Researcher: The surface this nanobody covers is a mostly helical face of a Chlorobiaceae protein, the transcriptional regulator HTH-type FeoC domain-containing protein. It mixes hydrophobic side chains with serines and charges of both signs.

The target sequence is: MTLSDIKSYLSREGSASLAEIARHFKADRSLVESMLDRWILKGRVVARTSPAHGPGCCGKCSGESHMWYEWVGDGA

The starting nanobody is: QLQLVESGGGLVQAGGSLRLSCTASGSIIWMGWFRQGPGKEREFVASIIIISGNTYYVDSVKGRFTISRDNAKNTLYLQMNSLKSEDTAVYYCAAVLADDPDGHLHWGKGTRVTVSS

The two are predicted to dock like this:
Amino acid sequence: MTLSDIKSYLSREGSASLAEIARHFKADRSLVESMLDRWILKGRVVARTSPAHGPGCCGKCSGESHMWYEWVGDGA
Amino acid sequence: QLQLVESGGGLVQAGGSLRLSCTASGSIIWMGWFRQGPGKEREFVASIIIISGNTYYVDSVKGRFTISRDNAKNTLYLQMNSLKSEDTAVYYCAAVLADDPDGHLHWGKGTRVTVSS
């Protein structure tokens, strides 16, 4: 799995959660997260989180971030 | 050209500690440690994002291993505490170059860690 593999996946899907990406590549979640951080730094990916510990759209905000990643690298 | 030089491996008793070092040349955006035990596949251990300083660990080493980096240098450290026989492996430093559009991992030659019981 390479940084380009993750880029290609997100550009096709538009957005995905960390768990979806890790499951797709059958890769350690932390490895995937570290590689996505690289694309965020290049401005190709934007991380969306629901880090609020209060009520949220997911119905379970028990203090863990729900990490979603959106592809924006095509100047969209 | 990227060069990765690991050091700090050796023999240590279970429950002991060891610190690995990796010095990289070149412009690096990602660094990490992998390990390969006898008869096993190479597995991820820990990583750090160079600009942000964010760190990541495989679950089996959380609370025991700490990855860090000297901000002024391309030197990566792995502090390994509470070592177990299961940690016996060749530990590889890995890095991603800033100029690699595909983001391939580049590997060091490895440093052997042996944990005796």

How do they meet?

Modeller: The binder's Trp30, Phe34 and Phe44 gather around target Leu31, while its Ser47 and Tyr56 hydrogen-bond to target Ser34 and Asp37, respectively. Numbering is sequential, not an antibody scheme. Every structure and binding effect here is predicted by computation, and none is measured.

Researcher: Take D102N first. The binder's Asp102 shares a backbone-to-backbone hydrogen bond with target Ser4.

Modeller: Computed binding goes down, and the variant has no reliable placement. A backbone bond needs no particular side chain, so the lost negative charge may be what matters. The start remains the working design, which changes only when a step improves on it.

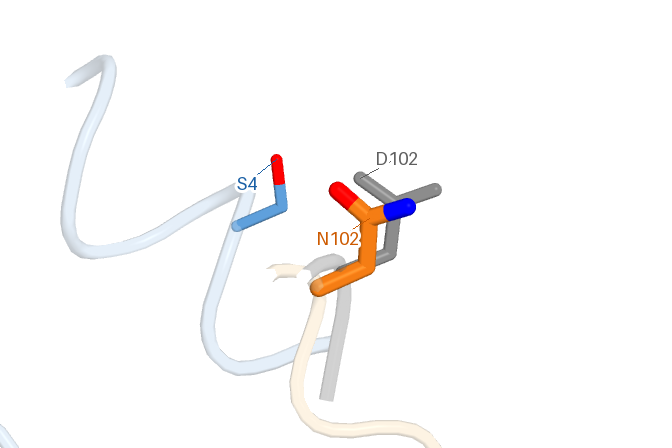
D102N beside target Ser4, with the old side chain gray, the new one orange and the target blue. These views use one predicted model apiece and draw its polar contacts as dashes; the text counts only contacts that most of the models share.

Researcher: What about I49Y, Y56T, G103L and L105Y? Binder Ile49 rests on target Ser34 and Asp37, and Tyr56 lies along the same helix. Binder Gly103 grazes target Thr2 and Leu3, and Leu105 meets target Met35.

Modeller: Predicted binding is reduced, with no dependable pose. Losing the ring at 56 or crowding the other sites could be responsible.

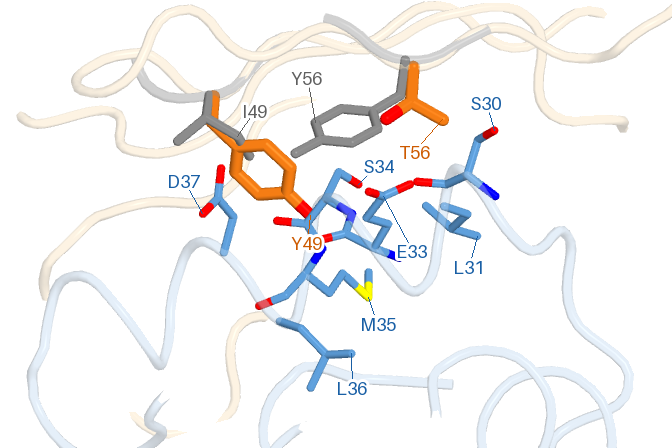
I49Y and Y56T overlaid on the earlier pose, along target Ser30 to Asp37.

Researcher: And G103D alone, at that glycine near target Thr2 and Leu3?

Modeller: Predicted binding is essentially unchanged, so glycine stays. The aspartate contacts target Leu3 and forms a salt bridge with target Arg38, but binder Asp102 loses its backbone bond. Gain and loss may cancel.

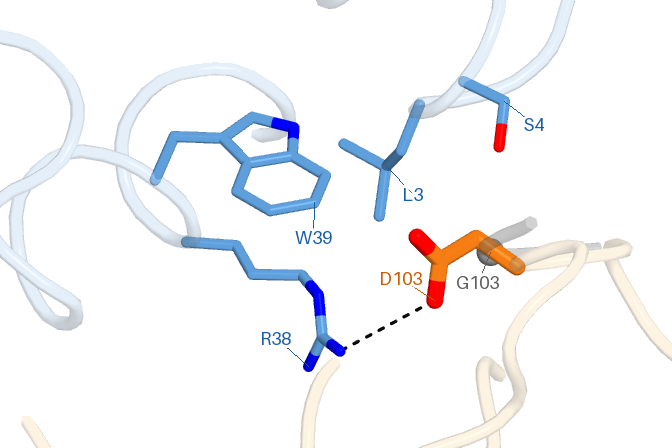
G103D with target Leu3, Ser4, Arg38 and Trp39.

Researcher: Next come I29D, I49V, N54G and V96I. On the target, the old residues respectively lean on Arg38, cover Ser34 and Asp37, hydrogen-bond to Asp37, and brush Leu3.

Modeller: Computed binding goes up, and all four enter the working design. Asp29 forms salt bridges with target Arg38 and Lys42, Val49 keeps the old contacts, Gly54 has no steady partner, and Ile96 reaches target Leu3 and Arg38. Binder Trp30, Ser52 and Leu97 also gain contacts. Charge pairing is a plausible reason, though this step isolates no mutation.

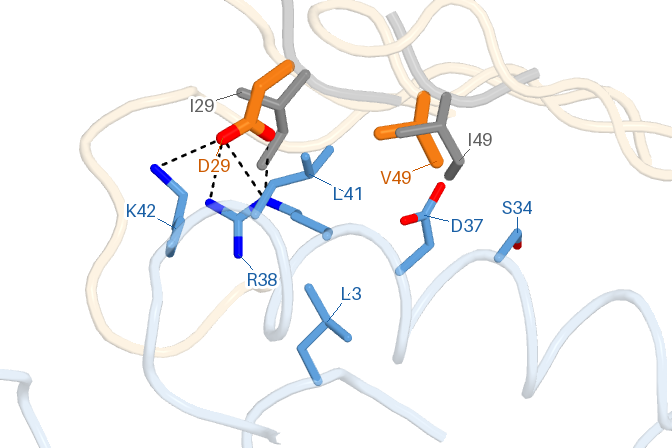
I49V and I29D with target Ser34, Asp37, Arg38 and Lys42.

Researcher: How do D29N and Y56F fare? Asp29 holds those salt bridges, and Tyr56 hydrogen-bonds to target Asp37.

Modeller: Predicted binding is greatly reduced, and the placement becomes uncertain. Both mutations roughly preserve shape, which suggests that the charge, the hydroxyl or both matter.

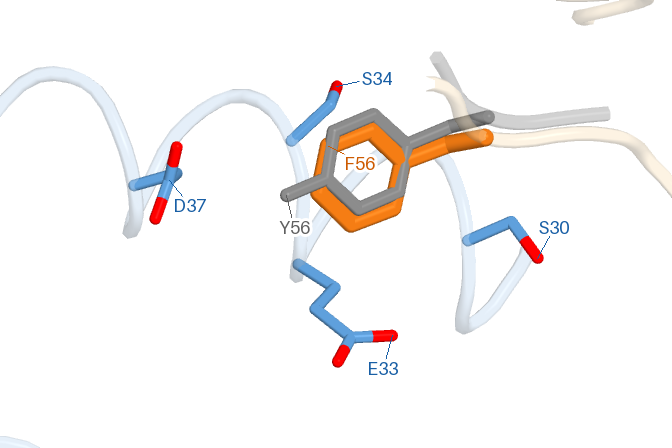
Y56F with target Ser30, Glu33, Ser34 and Asp37.

Researcher: Consider D29G, A98I, D100N and D102N. Besides Asp29's bridges, the backbones of Ala98 and Asp102 bond to target Lys42 and Ser4, and Asp100 skims target Arg38.

Modeller: Computed binding goes down sharply, leaving no trustworthy contacts. Removing three acids probably suits this basic patch poorly, though the bulkier residue at 98 could contribute.

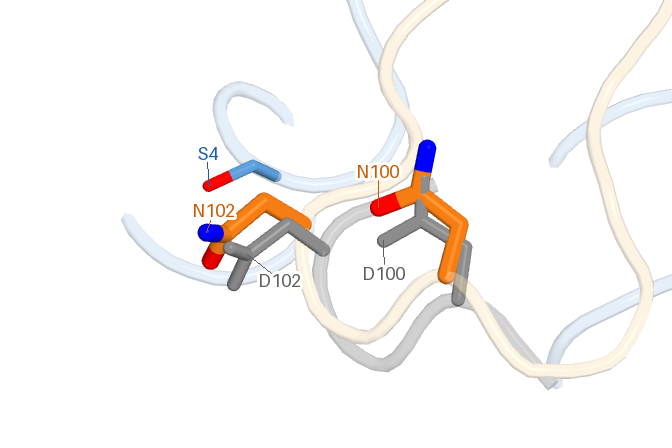
D102N and D100N overlaid on the earlier pose, with target Ser4.

Researcher: What of D29V, A98V, G103D and H104G? Asp29 and Ala98 both engage target Lys42, Gly103 makes only glancing contacts, and His104 has no steady ones.

Modeller: There is a large reduction in predicted binding, with no settled pose. An acid at 103 apparently cannot make up for the accompanying changes, including the loss of Asp29.

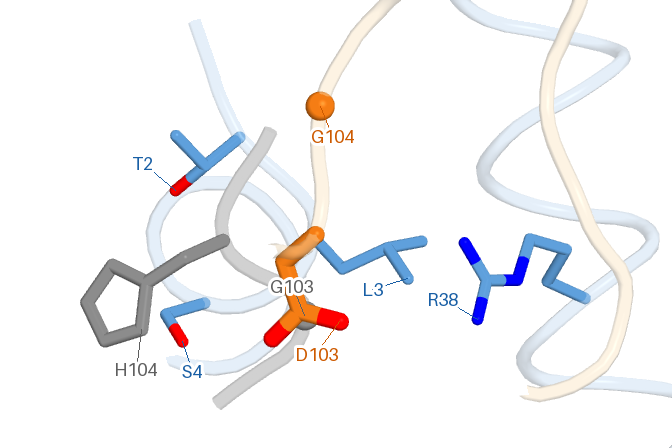
G103D and H104G with target Thr2, Leu3, Ser4 and Arg38.

Researcher: S52Y replaces a serine that hydrogen-bonds to target Asp37. What follows?

Modeller: Predicted binding stays about level, and serine is kept. The tyrosine only brushes target Asp37 and Leu41, and binder Val49 loses touch with that aspartate. The serine's bond seems dispensable.

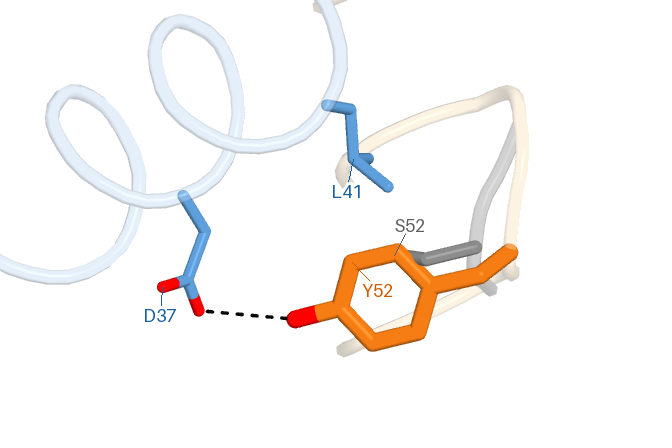
S52Y with target Asp37 and Leu41.

Researcher: And S47R with S52R? These serines bond to target Ser34 and Asp37, respectively.

Modeller: Computed binding goes down steeply, and the binder cannot be placed reliably. Arginine might complement a nearby acid, but it is probably too long for the space at 47. Neither mutation is isolated.

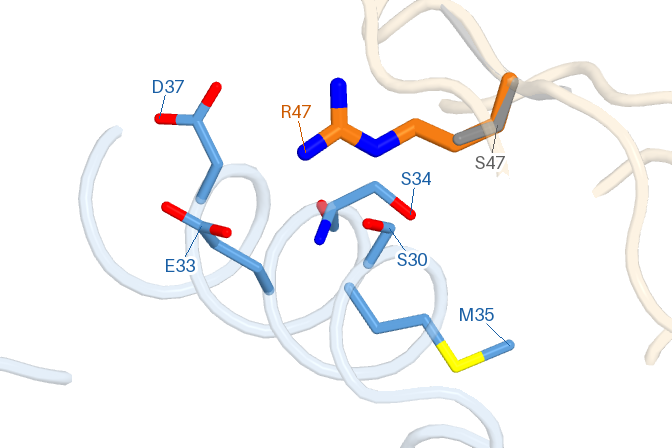
S47R overlaid on the earlier pose, near target Ser30, Ser34 and Asp37.

Researcher: Y56L and I96F change the tyrosine lying on target Ser30, Glu33 and Ser34, and the isoleucine against target Leu3 and Arg38.

Modeller: Together they leave predicted binding much reduced and the pose unresolved. Leucine lacks the flat ring and hydroxyl, while phenylalanine may overfill its site.

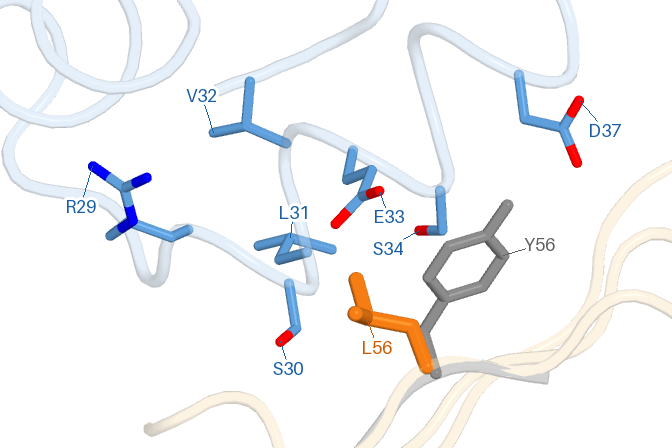
Y56L overlaid on the earlier pose, with target Ser30, Glu33, Ser34 and Asp37.

Researcher: What does I96V do, returning that isoleucine on target Leu3 and Arg38 to valine?

Modeller: Predicted binding is improved, so the working design takes Val96. It keeps only the Leu3 contact, but binder Trp30 now reaches target Leu3 and Arg38, and binder Pro101's backbone bonds to target Lys7. The smaller side chain may let its neighbours settle closer.

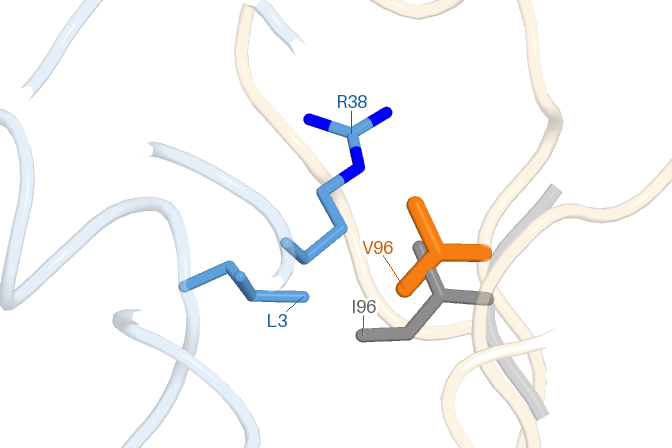
I96V with target Leu3 and Arg38.

Researcher: Now I51R, Y56F, D102T and L105K. On the target, the old residues respectively graze Leu41, hydrogen-bond to Asp37, form a salt bridge with Lys7, and rest on Thr2.

Modeller: Computed binding goes far down, with no credible pose. The binder becomes more positive near basic target residues and loses the tyrosine hydroxyl; either could hurt.

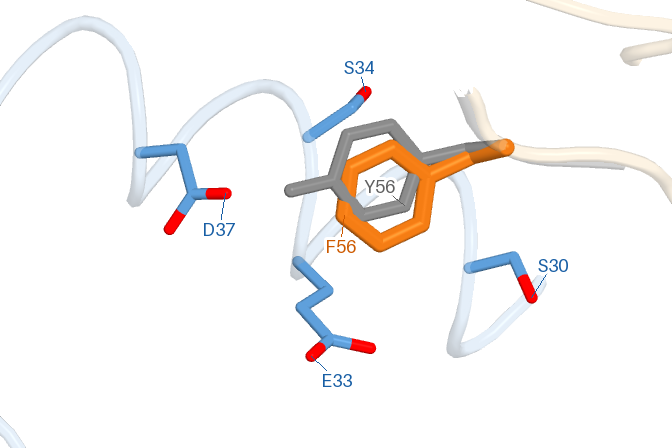
Y56F overlaid on the earlier pose, with target Ser30, Glu33, Ser34 and Asp37.

Researcher: D29E lengthens the acid that lies against target Arg38 and pairs with it and Lys42. Does that matter?

Modeller: Predicted binding is reduced. Glutamate keeps both salt bridges but leans on Lys42 instead. Binder Trp30 loses target Leu3, and Pro101 loses a backbone bond to target Arg44. The extra carbon seems to disturb the fit.

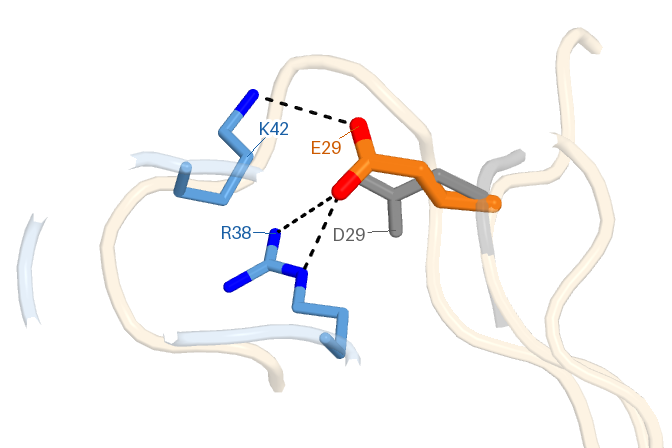
D29E with target Arg38 and Lys42.

Researcher: Suppose D29E comes with P101A, where the proline's backbone bonds to target Lys7 and Arg44.

Modeller: Against the working design, computed binding goes down. Glu29 behaves as before, and Ala101 merely skims target Lys7, Trp39 and Arg44. Proline's rigidity may hold the loop in position for those bonds.

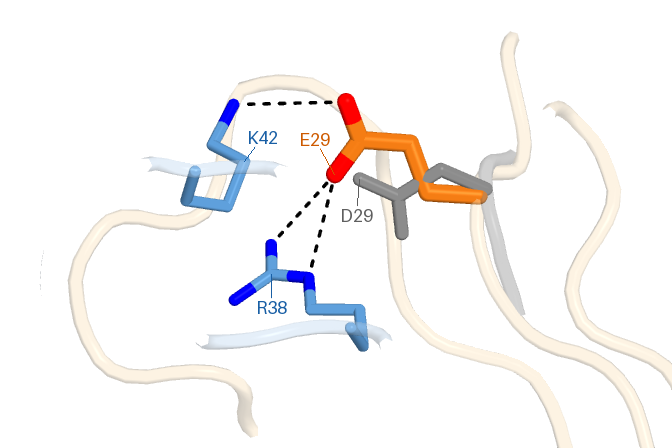
D29E, from the paired mutations, with target Arg38 and Lys42.

Researcher: What about V49T and D100L? Val49 sits on target Ser34 and Asp37, and Asp100's backbone now bonds to target Arg38.

Modeller: Predicted binding is heavily reduced. Thr49 gains a hydrogen bond to target Asp37, but Leu100 hardly reaches Arg38, and binder Trp30, Pro101 and Asp102 all lose contacts. Disruption of the loop around 100 may outweigh the new bond.

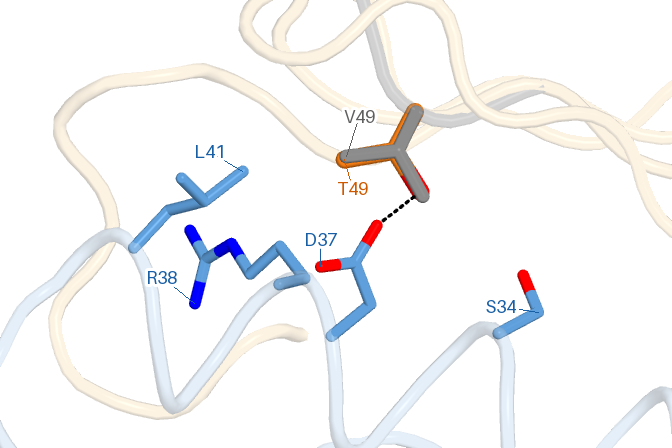
V49T with target Ser34, Asp37, Arg38 and Leu41.

Researcher: A98S alters the alanine whose backbone bonds to target Lys42.

Modeller: That leaves predicted binding about unchanged, and alanine stays. The bond persists, presumably because a small side chain leaves the backbone undisturbed.

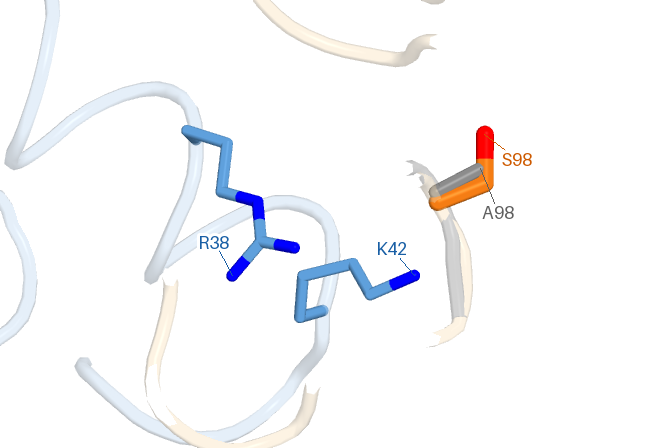
A98S with target Arg38 and Lys42.

Researcher: And V49D with A98W, at the valine on target Ser34 and Asp37 and that same alanine?

Modeller: Computed binding goes down a long way. Asp49 forms a salt bridge with target Arg38, and Trp98 keeps the backbone bond. However, binder Asp29 trades its packing on Arg38 for a backbone bond, and binder Leu97 loses its bond there. An acid beside target Asp37 may be costly, as may tryptophan's bulk.

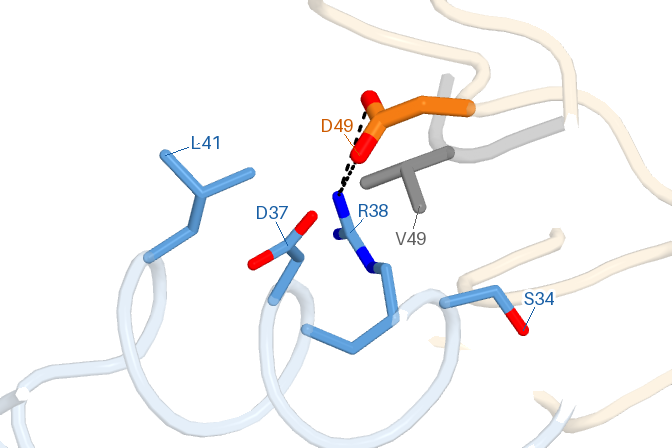
V49D with target Ser34, Asp37, Arg38 and Leu41.

Researcher: Take S47L, S52N, Y56W and L105F. On the target, the old residues respectively bond to Ser34, brush Leu41, bond to Asp37, and touch Thr2.

Modeller: Predicted binding is strongly reduced. Leu47 and Phe105 spread over more surface and Asn52 bonds to target Asp37, but the hydrogen bonds from 47 and 56 vanish, and binder Val49 leaves target Ser34. Extra bulk seems a poor substitute for that polar fit.

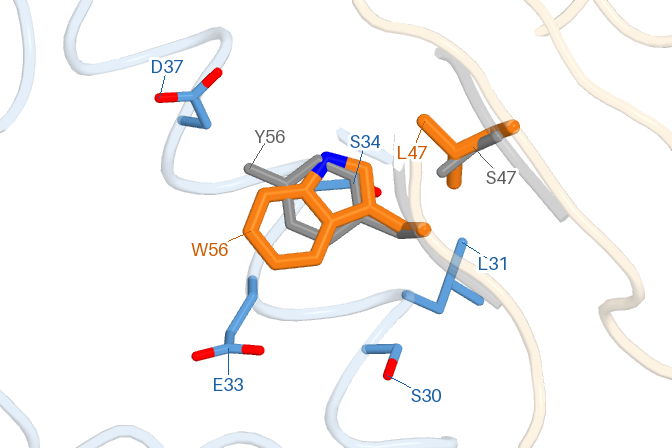
Y56W and S47L with target Ser30, Leu31, Glu33, Ser34 and Asp37.

Researcher: How about I28L and I51G? Binder Ile28 has no steady target contact, and Ile51 only grazes target Leu41.

Modeller: Computed binding goes up, and both join the working design. Neither position gains a contact. Binder Tyr56 now also presses against target Asp37, while Trp30 and Leu105 lose target Leu3 and Thr2, respectively. These contacts do not clearly explain the gain.

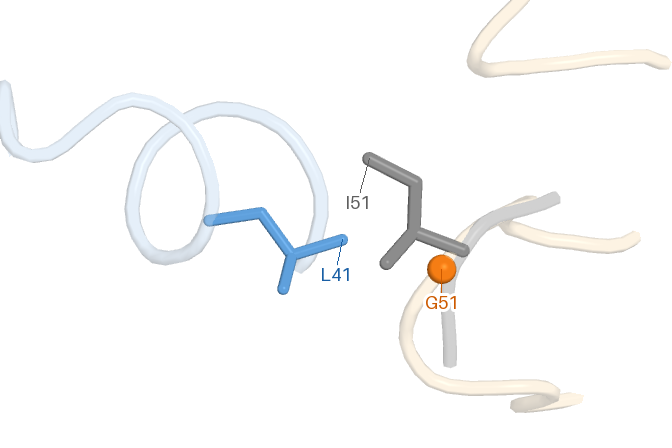
I51G with target Leu41.

Researcher: Which design ranks highest overall?

Modeller: The one carrying I28L, I29D, I49V, I51G and N54G. Its predicted binding is greatly improved over the start, with moderate confidence in the modelled interface.

Its sequence is: QLQLVESGGGLVQAGGSLRLSCTASGSLDWMGWFRQGPGKEREFVASIVIGSGGTYYVDSVKGRFTISRDNAKNTLYLQMNSLKSEDTAVYYCAAVLADDPDGHLHWGKGTRVTVSS

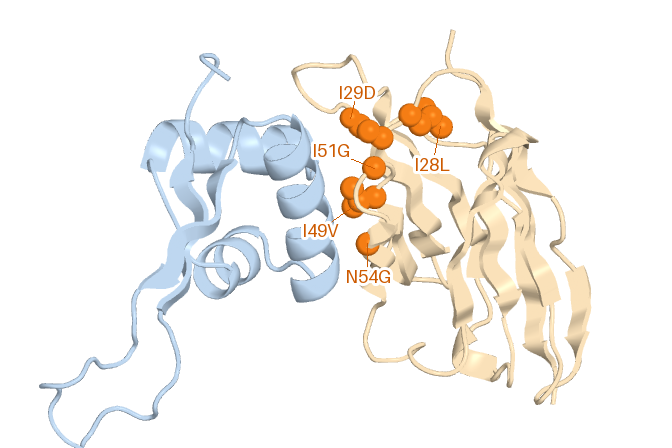
The final complex, with the target pale blue, the binder pale orange and side chains that differ from the start as orange spheres.

Researcher: So what does this target want from a binder?

Modeller: The predictions favor a close fit along the helix bearing target Ser34 and Asp37, with a small hydroxyl at binder position 47, a compact hydrophobic residue at 49 and tyrosine at 56, although that evidence comes from combined mutations. The binder's Trp30, Phe34 and Phe44 cover target Leu31 but are never varied.

They also favor acids facing the basic residues: aspartate rather than glutamate at 29 for target Arg38 and Lys42, and Asp102 for target Lys7. Valine suits 96 better than isoleucine, and the loop from 97 to 101 supplies backbone hydrogen bonds. Positions 52, 98 and 103 tolerate the single mutations tried. The predictions argue against stripping the binder's acids, adding positive charge, or giving up the hydrogen bonds at 47 and 56 for bulk.